# Substitutions in an antibody against a bacterial YdhG-like protein

An arginine on one helix of this bacterial YdhG-like domain-containing protein meets the starting antibody Fv in several ways, offering its long side chain for packing and both side chain and backbone for hydrogen bonds. Around it lies a mostly helical, heavily charged surface. All structures and effects on binding described here are computational predictions, not experimental measurements.

Target sequence: MKELDHPLKKEVEVVRRLILGVDPEIREGIKWNAPSFRTTEHFATFNLRAKDRIRLILHFGAKVKATAKEGIEVADPSGLLEWLARDRCLVSFSDKNDVEAKRGALEAVIREWMRWV

Starting design: VH: DVQLQESGPSLVKPSQTLSLTCSVTGDSVADNFWSWIRKFPGNRLEYMGYVFDEDFILYNPSLKSRISITRDTSKNQYYLDLNSVTTEDTATYYCANQQLQYWGQGTLVTVSA VL: DIVLTQSPATLSVTPGNSVSLSCRASQSVIFLLHWYQQKSHESPRLLIKYASELESGIPSRFRGRGRGTRFRLSINSVETEDFGMYFCQQGYSSLRTFGGGTKLEIK

Computed backbone of the complex, before any changes:
Amino acid sequence: MKELDHPLKKEVEVVRRLILGVDPEIREGIKWNAPSFRTTEHFATFNLRAKDRIRLILHFGAKVKATAKEGIEVADPSGLLEWLARDRCLVSFSDKNDVEAKRGALEAVIREWMRWV
Amino acid sequence: DVQLQESGPSLVKPSQTLSLTCSVTGDSVADNFWSWIRKFPGNRLEYMGYVFDEDFILYNPSLKSRISITRDTSKNQYYLDLNSVTTEDTATYYCANQQLQYWGQGTLVTVSA
Amino acid sequence: DIVLTQSPATLSVTPGNSVSLSCRASQSVIFLLHWYQQKSHESPRLLIKYASELESGIPSRFRGRGRGTRFRLSINSVETEDFGMYFCQQGYSSLRTFGGGTKLEIK
Repeated sequence: MKELDHPLKKEVEVVRRLILGVDPEIREGIKWNAPSFRTTEHFATFNLRAKDRIRLILHFGAKVKATAKEGIEVADPSGLLEWLARDRCLVSFSDKNDVEAKRGALEAVIREWMRWV
Repeated sequence: DVQLQESGPSLVKPSQTLSLTCSVTGDSVADNFWSWIRKFPGNRLEYMGYVFDEDFILYNPSLKSRISITRDTSKNQYYLDLNSVTTEDTATYYCANQQLQYWGQGTLVTVSA
Repeated sequence: DIVLTQSPATLSVTPGNSVSLSCRASQSVIFLLHWYQQKSHESPRLLIKYASELESGIPSRFRGRGRGTRFRLSINSVETEDFGMYFCQQGYSSLRTFGGGTKLEIK
């Protein structure tokens, strides 16, 4: 994080802490040249190419559990997730207030996503 | 593993500022959320707010501009200031971590003339 | 604010019997509801997180369930150490709120 040069660096740091706080088994690393989160496999990785927002990509690792292939239920009543594929979602944050407003929804979807990893 | 401990005066006069310190061990105050909660007589719990850093803070609207939560990462401490107290601010004050999993022991603060 | 309403306010039970406590939220908190125990002169103790996940070190006689706006905490075969206050707490809103509590006391 010290080397991150992004207009929304503070928001990235906050979102990192929110994700790490969901479960003590979550570890941080680097994937696709950005901060990434894992248990046995990486499941959430930042995309920081845009300057006016930050994006978090929810994905699966190299192996997909059999139950995940047959169907995934992820609670998203607020419409937080933008589905890019069957196994890949995007979450976006535009500023500090947006992070705060989405905090509970983010925690819920991270917890749900981890169940399928 | 994480331990929190409140400290500060147990008696505060009306109209003064209530000031408390939370000392944290086993985790860093930097890059974490840190909360203050109070319990009134009669067992009502109220979440007062949190600090992440100087630019990312939440205060309970019921406390309006009376509350300030700050931190000192070099001492691994964070603080509560509550201005213009009344007897209705008499409560046990707790500090707690992000998940409200680890709590301090609590400190009773009485507001009395 | 998300209001949490706990019932009953007081629950008297003979040790060995089972009880169930209710918590109702004014709006959906999905599963972001947590349960705490507080005994006299102690800090709140986390029992159940995310509606149904038992916190490490909590006896298996405690069980949580629920989703959305309706949640329950069950205690199978209440032991004398279980008497005290029980609070629910929602973590969906950044402004956390607590229920009014249920006092569990010996009958």

That arginine is Arg17. Antibody residues carry VH or VL, and unprefixed residues belong to the target. Numbering runs sequentially along each chain rather than following an antibody scheme. Each variant is compared with its parent, the best design up to that point.

## 1. VH D31E + VH Q98I + VL Y50E

This variant ranks far lower than the parent and cannot be placed reliably on the target. In the parent, VH Gln98 hydrogen-bonds to the Arg17 backbone, which an isoleucine side chain cannot do. The new glutamates could also meet repulsion, since VH 31 lies near Glu13 and VL 50 against Glu107. These explanations remain conjecture.

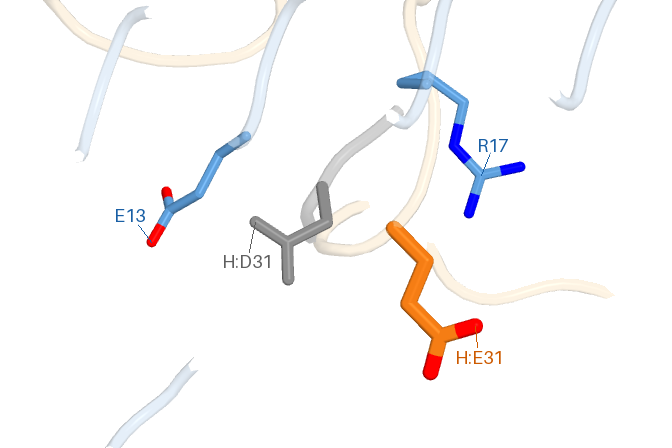
VH D31E near target Glu13 and Arg17, with the variant laid onto the parent's pose (old side chain gray, new orange, target blue). Here and below, any dashes link polar atoms that lie close in one sampled model; the text goes by what most predictions agree on, which may be fewer bonds.

## 2. VL E53T + VL L54R + VL Y92W + VL R96W

The set is predicted to be neutral, so the parent stays. VL Trp92 extends the tyrosine's Gly104 contact to Pro77 and Ala105, while VL Trp96 rests against Arg103, removing a clash of positive charges. However, VL 53 trades its Arg111 salt bridge for a hydrogen bond, and several VH packing contacts disappear. Gains and losses may cancel. VL 54 stays off the interface.

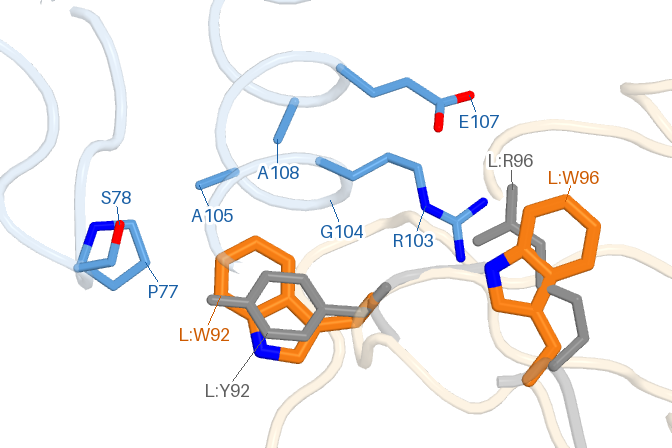
VL Y92W + VL R96W, with target Pro77, Arg103, Gly104 and Ala105.

## 3. VH Q98F + VL F31L + VL S94L

Together these are expected to reduce affinity sharply. VH Phe98 reaches Leu18 and Arg103 but gives up the Arg17 backbone bond, and VH Asn32 and VH Phe33 stop packing against Arg17. VL Leu31 no longer covers Ala108, and VL Leu94 touches Glu100 without the serine's hydrogen bonds. New hydrophobic contact apparently fails to repay these losses.

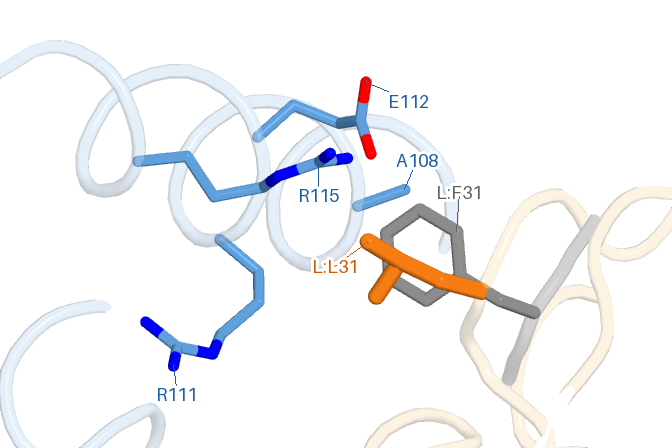
VL F31L beside target Ala108, Arg111 and Glu112.

## 4. VH D53E + VH L58F + VL S94R + VL R96P

The combination ranks much worse, and no dependable complex emerges. It lengthens VH Asp53, which forms a salt bridge with Lys10, and enlarges VH 58, previously without steady contact. Arginine at VL 94 might pair with Glu100 but needs far more room than serine. Proline at VL 96 removes a charge near Arg103 yet could distort CDR-L3.

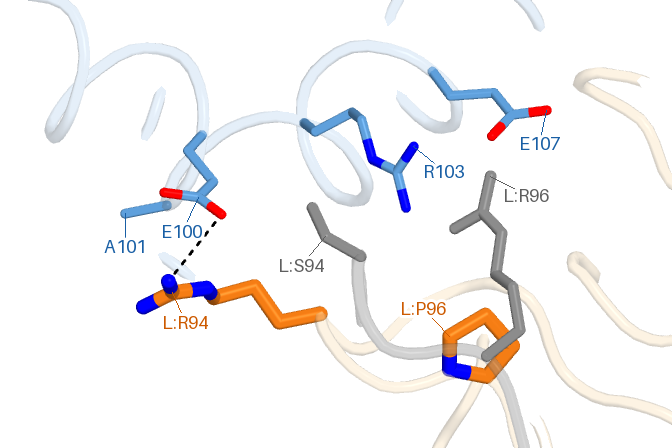
VL S94R + VL R96P near target Glu100 and Arg103.

## 5. VH D31R + VH N32M + VH F52D + VH F56E

These substitutions are predicted to be strongly deleterious. The antibody adopts a different pose, with VH Arg31 against Arg49, Ala50 and Arg55, and VH Met32 brushing nearby residues. In the parent, VH Phe52 and VH Phe56 both cover Val14. Replacing those rings with carboxylates, near Glu13 and Glu100, plausibly undermines the original site.

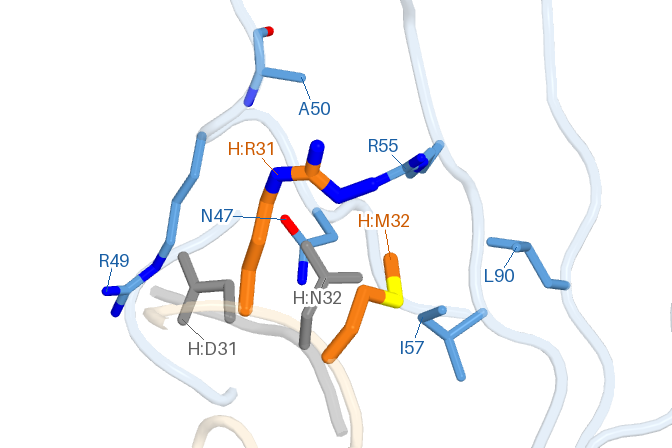
VH D31R + VH N32M near target Arg49, Ala50 and Arg55, with the old binder laid onto the new pose.

## 6. VH D31S + VH L58V + VL S94A

The ranking is essentially unchanged, and the parent is retained. VH Ser31 removes a negative charge near Glu13 but loses the Arg17 hydrogen bond. VL Ala94 gives up the bonds to Glu100, which VH Val58 only grazes. New polar links, VH Tyr50 to Arg103 and VH Asp55 to Lys10, may compensate.

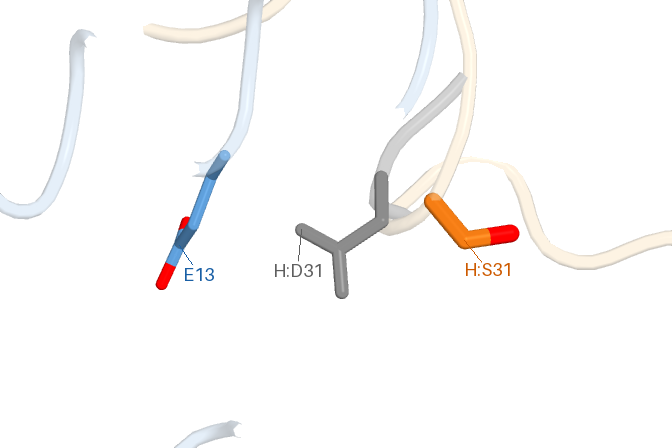
VH D31S beside target Glu13.

## 7. VL Y50W

This single substitution is expected to enhance affinity, and the variant becomes the parent. The CDR-L2 tyrosine hydrogen-bonds to Glu107 and the Val22 backbone. Tryptophan lacks both bonds in this model, but keeps the packing against Arg111 and adds packing against Val22. The broader ring probably covers the valine and the arginine's aliphatic stem more effectively.

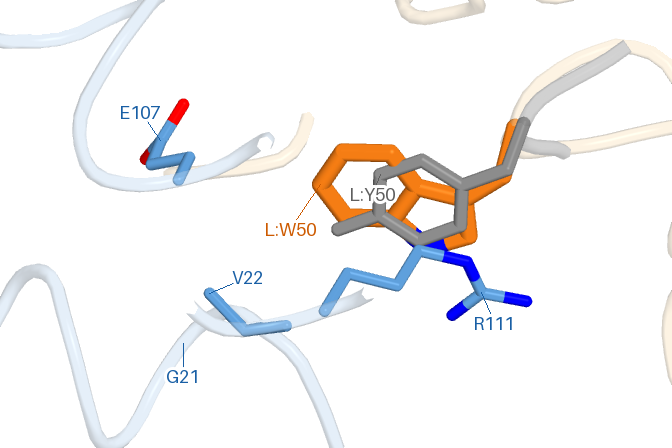
VL Y50W among target Val22, Glu107 and Arg111.

## 8. VL I30L + VL W50Y + VL S94A

The variant ranks lower than its new parent. VL Tyr50 recovers the Val22 backbone bond but loses the packing there. VL Leu30 meets Pro77 as isoleucine does, and VL Ala94 drops the Glu100 bond. Given variant 7, losing tryptophan is the likeliest cause.

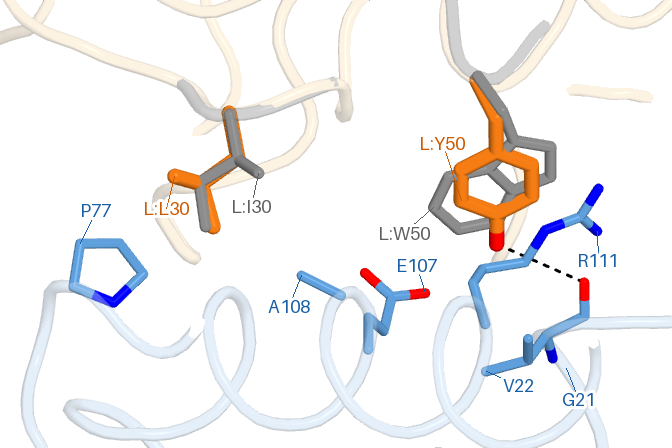
VL W50Y + VL I30L, with target Val22, Pro77 and Arg111.

## 9. VL I30V + VL W50Y + VL G91S

A large reduction in affinity is predicted. VL Tyr50 again loses the Val22 packing, this time bonding to Glu107. VL Val30 keeps Pro77, and VL Ser91 skims Gly104 and Glu107 much as glycine does. The contacts do not explain the size of the drop.

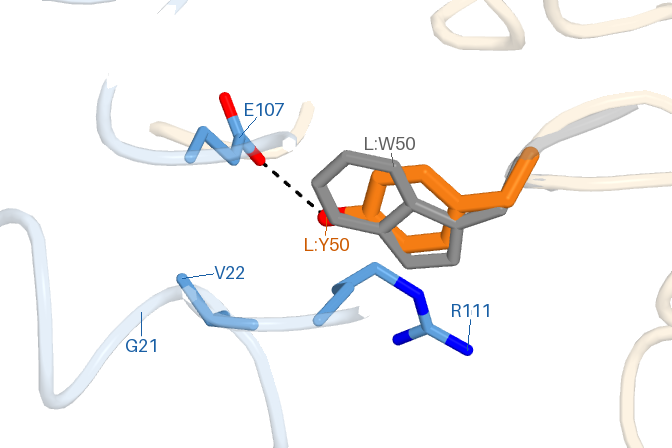
VL W50Y beside target Val22, Glu107 and Arg111.

## 10. VH D55E + VL I30V + VL F31T

This trio is predicted to be beneficial and is carried forward. VL Thr31 surrenders most of the phenylalanine's contact with Ala108, Arg111 and Glu112, while VL Val30 now reaches Ala75, Ala108 and Glu112 as well as Pro77. Valine shows no such reach in variant 9, so removing the neighbouring ring may let CDR-L1 settle closer. VH Glu55 preserves the backbone-mediated bond to Lys96, and VL Trp50 gains one to the Val22 backbone.

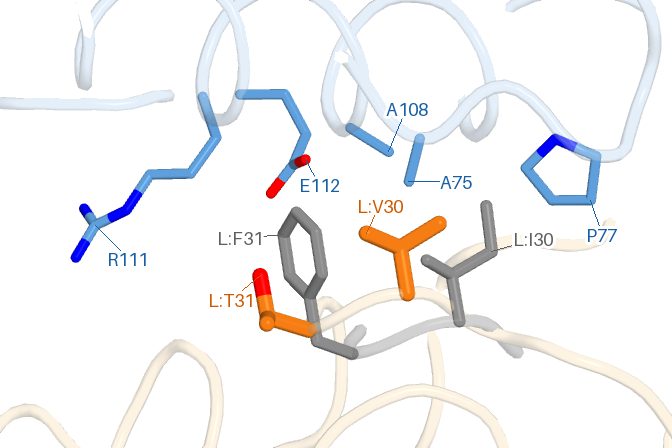
VL I30V + VL F31T among target Ala75, Pro77, Ala108, Arg111 and Glu112.

## 11. VH L58Y + VL E55V + VL L95P + VL R96K

The variant ranks higher and becomes the parent. VH Tyr58 lies against Glu100, as leucine does, while VH Tyr50 gains packing with Glu100 and Arg103, and VH Phe33 regains Arg103. VL Lys96 still places positive charge near Arg103. VL Val55 and VL Pro95 make no steady contact, though proline might stiffen CDR-L3. No single substitution can be credited.

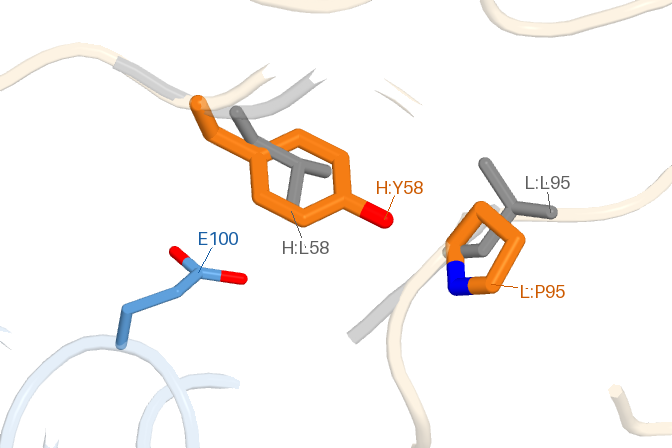
VH L58Y + VL L95P, with target Glu100.

## 12. VL S28Y

The predicted effect is neutral, and serine is kept. Both side chains touch Pro77, so the ring finds no new partner, while VL Tyr92 loses its packing against Ser78. Extra bulk seems to offer little here.

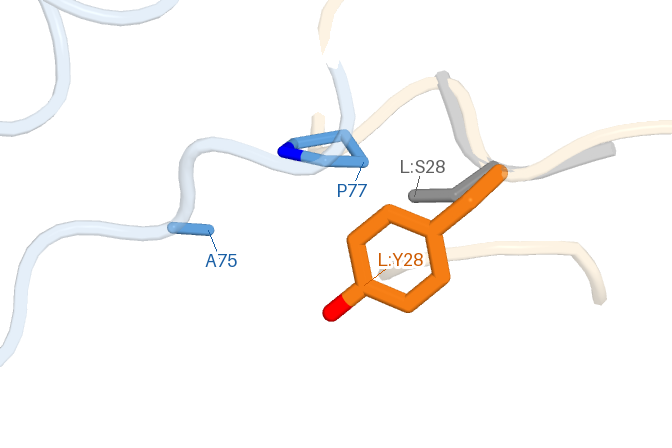
VL S28Y near target Ala75 and Pro77.

## 13. VH N32D + VL T31F + VL W50Y + VL S94G

Affinity is expected to fall substantially, although VH Asp32 gains a salt bridge with Arg17. VL Phe31 reclaims its old contacts while VL Val30 loses Ala108 and Glu112, suggesting that the two compete for that surface. VL Tyr50 no longer packs against Val22 or Ala108, and VL Gly94 loses the Glu100 bond.

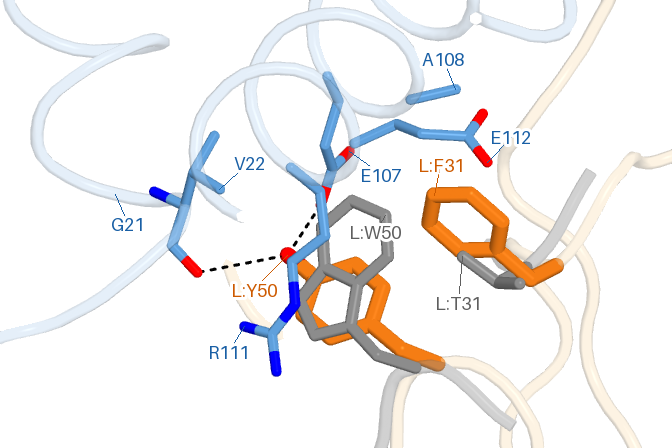
VL W50Y + VL T31F, with target Val22, Ala108, Arg111 and Glu112.

## 14. VH D53E + VH F56L + VL T31G + VL K96D

This set ranks far worse, with no trustworthy placement on the target. Aspartate at VL 96 might suit Arg103, and VL Thr31 has little contact to lose. However, the variant also alters the Lys10 salt-bridge partner and removes the ring spanning Val14, Lys96 and Val99. Either could matter, but the cause is unresolved.

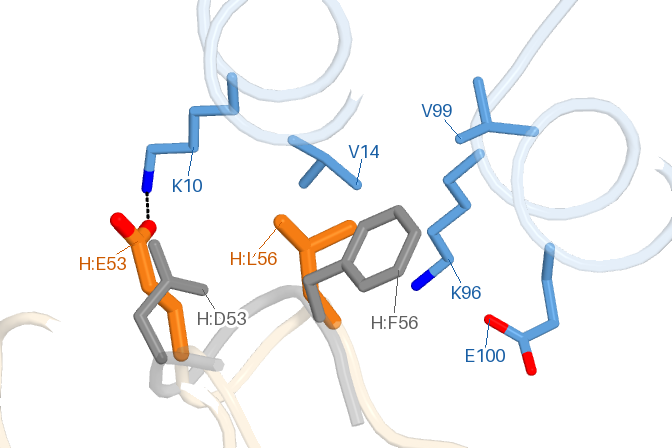
VH F56L + VH D53E near target Lys10, Val14, Lys96 and Val99.

## 15. VH N32L + VH F33L + VL Y92G + VL K96L

The combination is predicted to be severely deleterious. VH Leu33 loses Val14 and only grazes Arg17, Leu18 and Arg103. VL Gly92 forfeits the tyrosine's packing across Pro77, Ser78, Ala105 and Ala108, along with its hydrogen bonds. Losing two well-seated rings probably outweighs VH Leu32 settling against Arg17 and the removal of charge at VL 96.

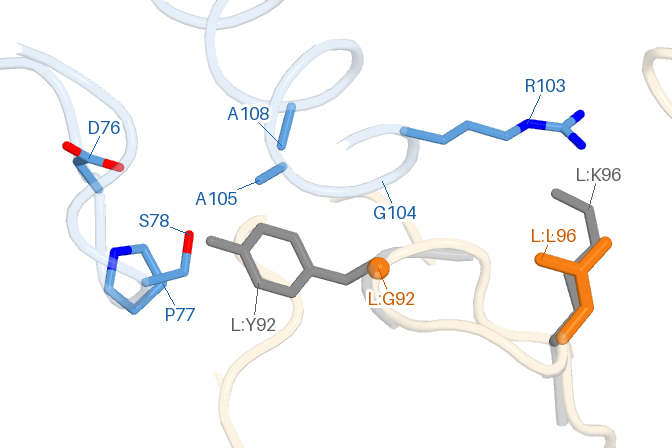
VL Y92G + VL K96L, with target Pro77, Ser78, Arg103, Ala105 and Ala108.

## What the target wants from a binder

Variant 11 is the best design overall, ranking far above the start with a confidently modelled interface. It carries VH D55E + VH L58Y + VL I30V + VL F31T + VL Y50W + VL E55V + VL L95P + VL R96K.

Final design: VH: DVQLQESGPSLVKPSQTLSLTCSVTGDSVADNFWSWIRKFPGNRLEYMGYVFDEEFIYYNPSLKSRISITRDTSKNQYYLDLNSVTTEDTATYYCANQQLQYWGQGTLVTVSA VL: DIVLTQSPATLSVTPGNSVSLSCRASQSVVTLLHWYQQKSHESPRLLIKWASELVSGIPSRFRGRGRGTRFRLSINSVETEDFGMYFCQQGYSSPKTFGGGTKLEIK

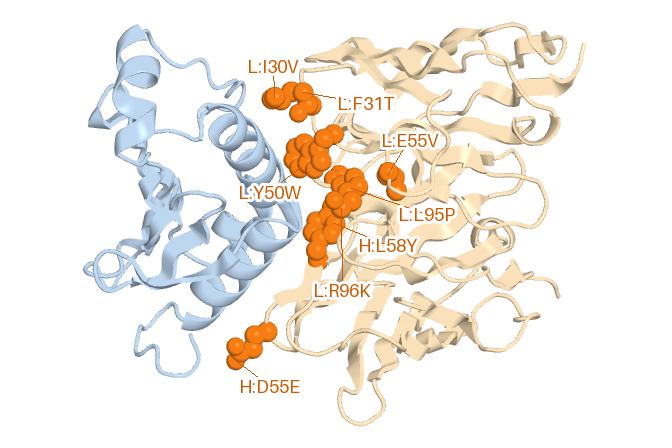
The final complex, with the target pale blue, the binder pale orange and side chains that differ from the start as orange spheres.

The predictions favor aromatic cover for the target's hydrophobic residues and long charged side chains. VH Phe33, VH Phe52 and VH Phe56 surround Val14, the first two also meeting Arg17, while VH Tyr50 and VH Tyr58 lie against Glu100. VL Tyr92 spans Pro77 to Ala108, and tryptophan appears tolerated in its place. The clearest preference, tested alone, is for tryptophan over tyrosine at VL 50, against Val22 and Arg111. In CDR-L1, compact VL Val30 paired with VL Thr31 is favored.

Polar support comes from VH Asp53 with Lys10, VH Gln98 with the Arg17 backbone, VL Glu53 with Arg111, and framework VL Arg67 with Glu112. VL 94 seems best kept small, as serine or possibly alanine.

The predictions argue against replacing the central rings with smaller or acidic residues, putting hydrophobic side chains at VH 98, or lengthening VH Asp53, although these changes appear only in combinations. An added salt bridge or a removed charge repulsion does not rescue the variants that sacrifice aromatic packing.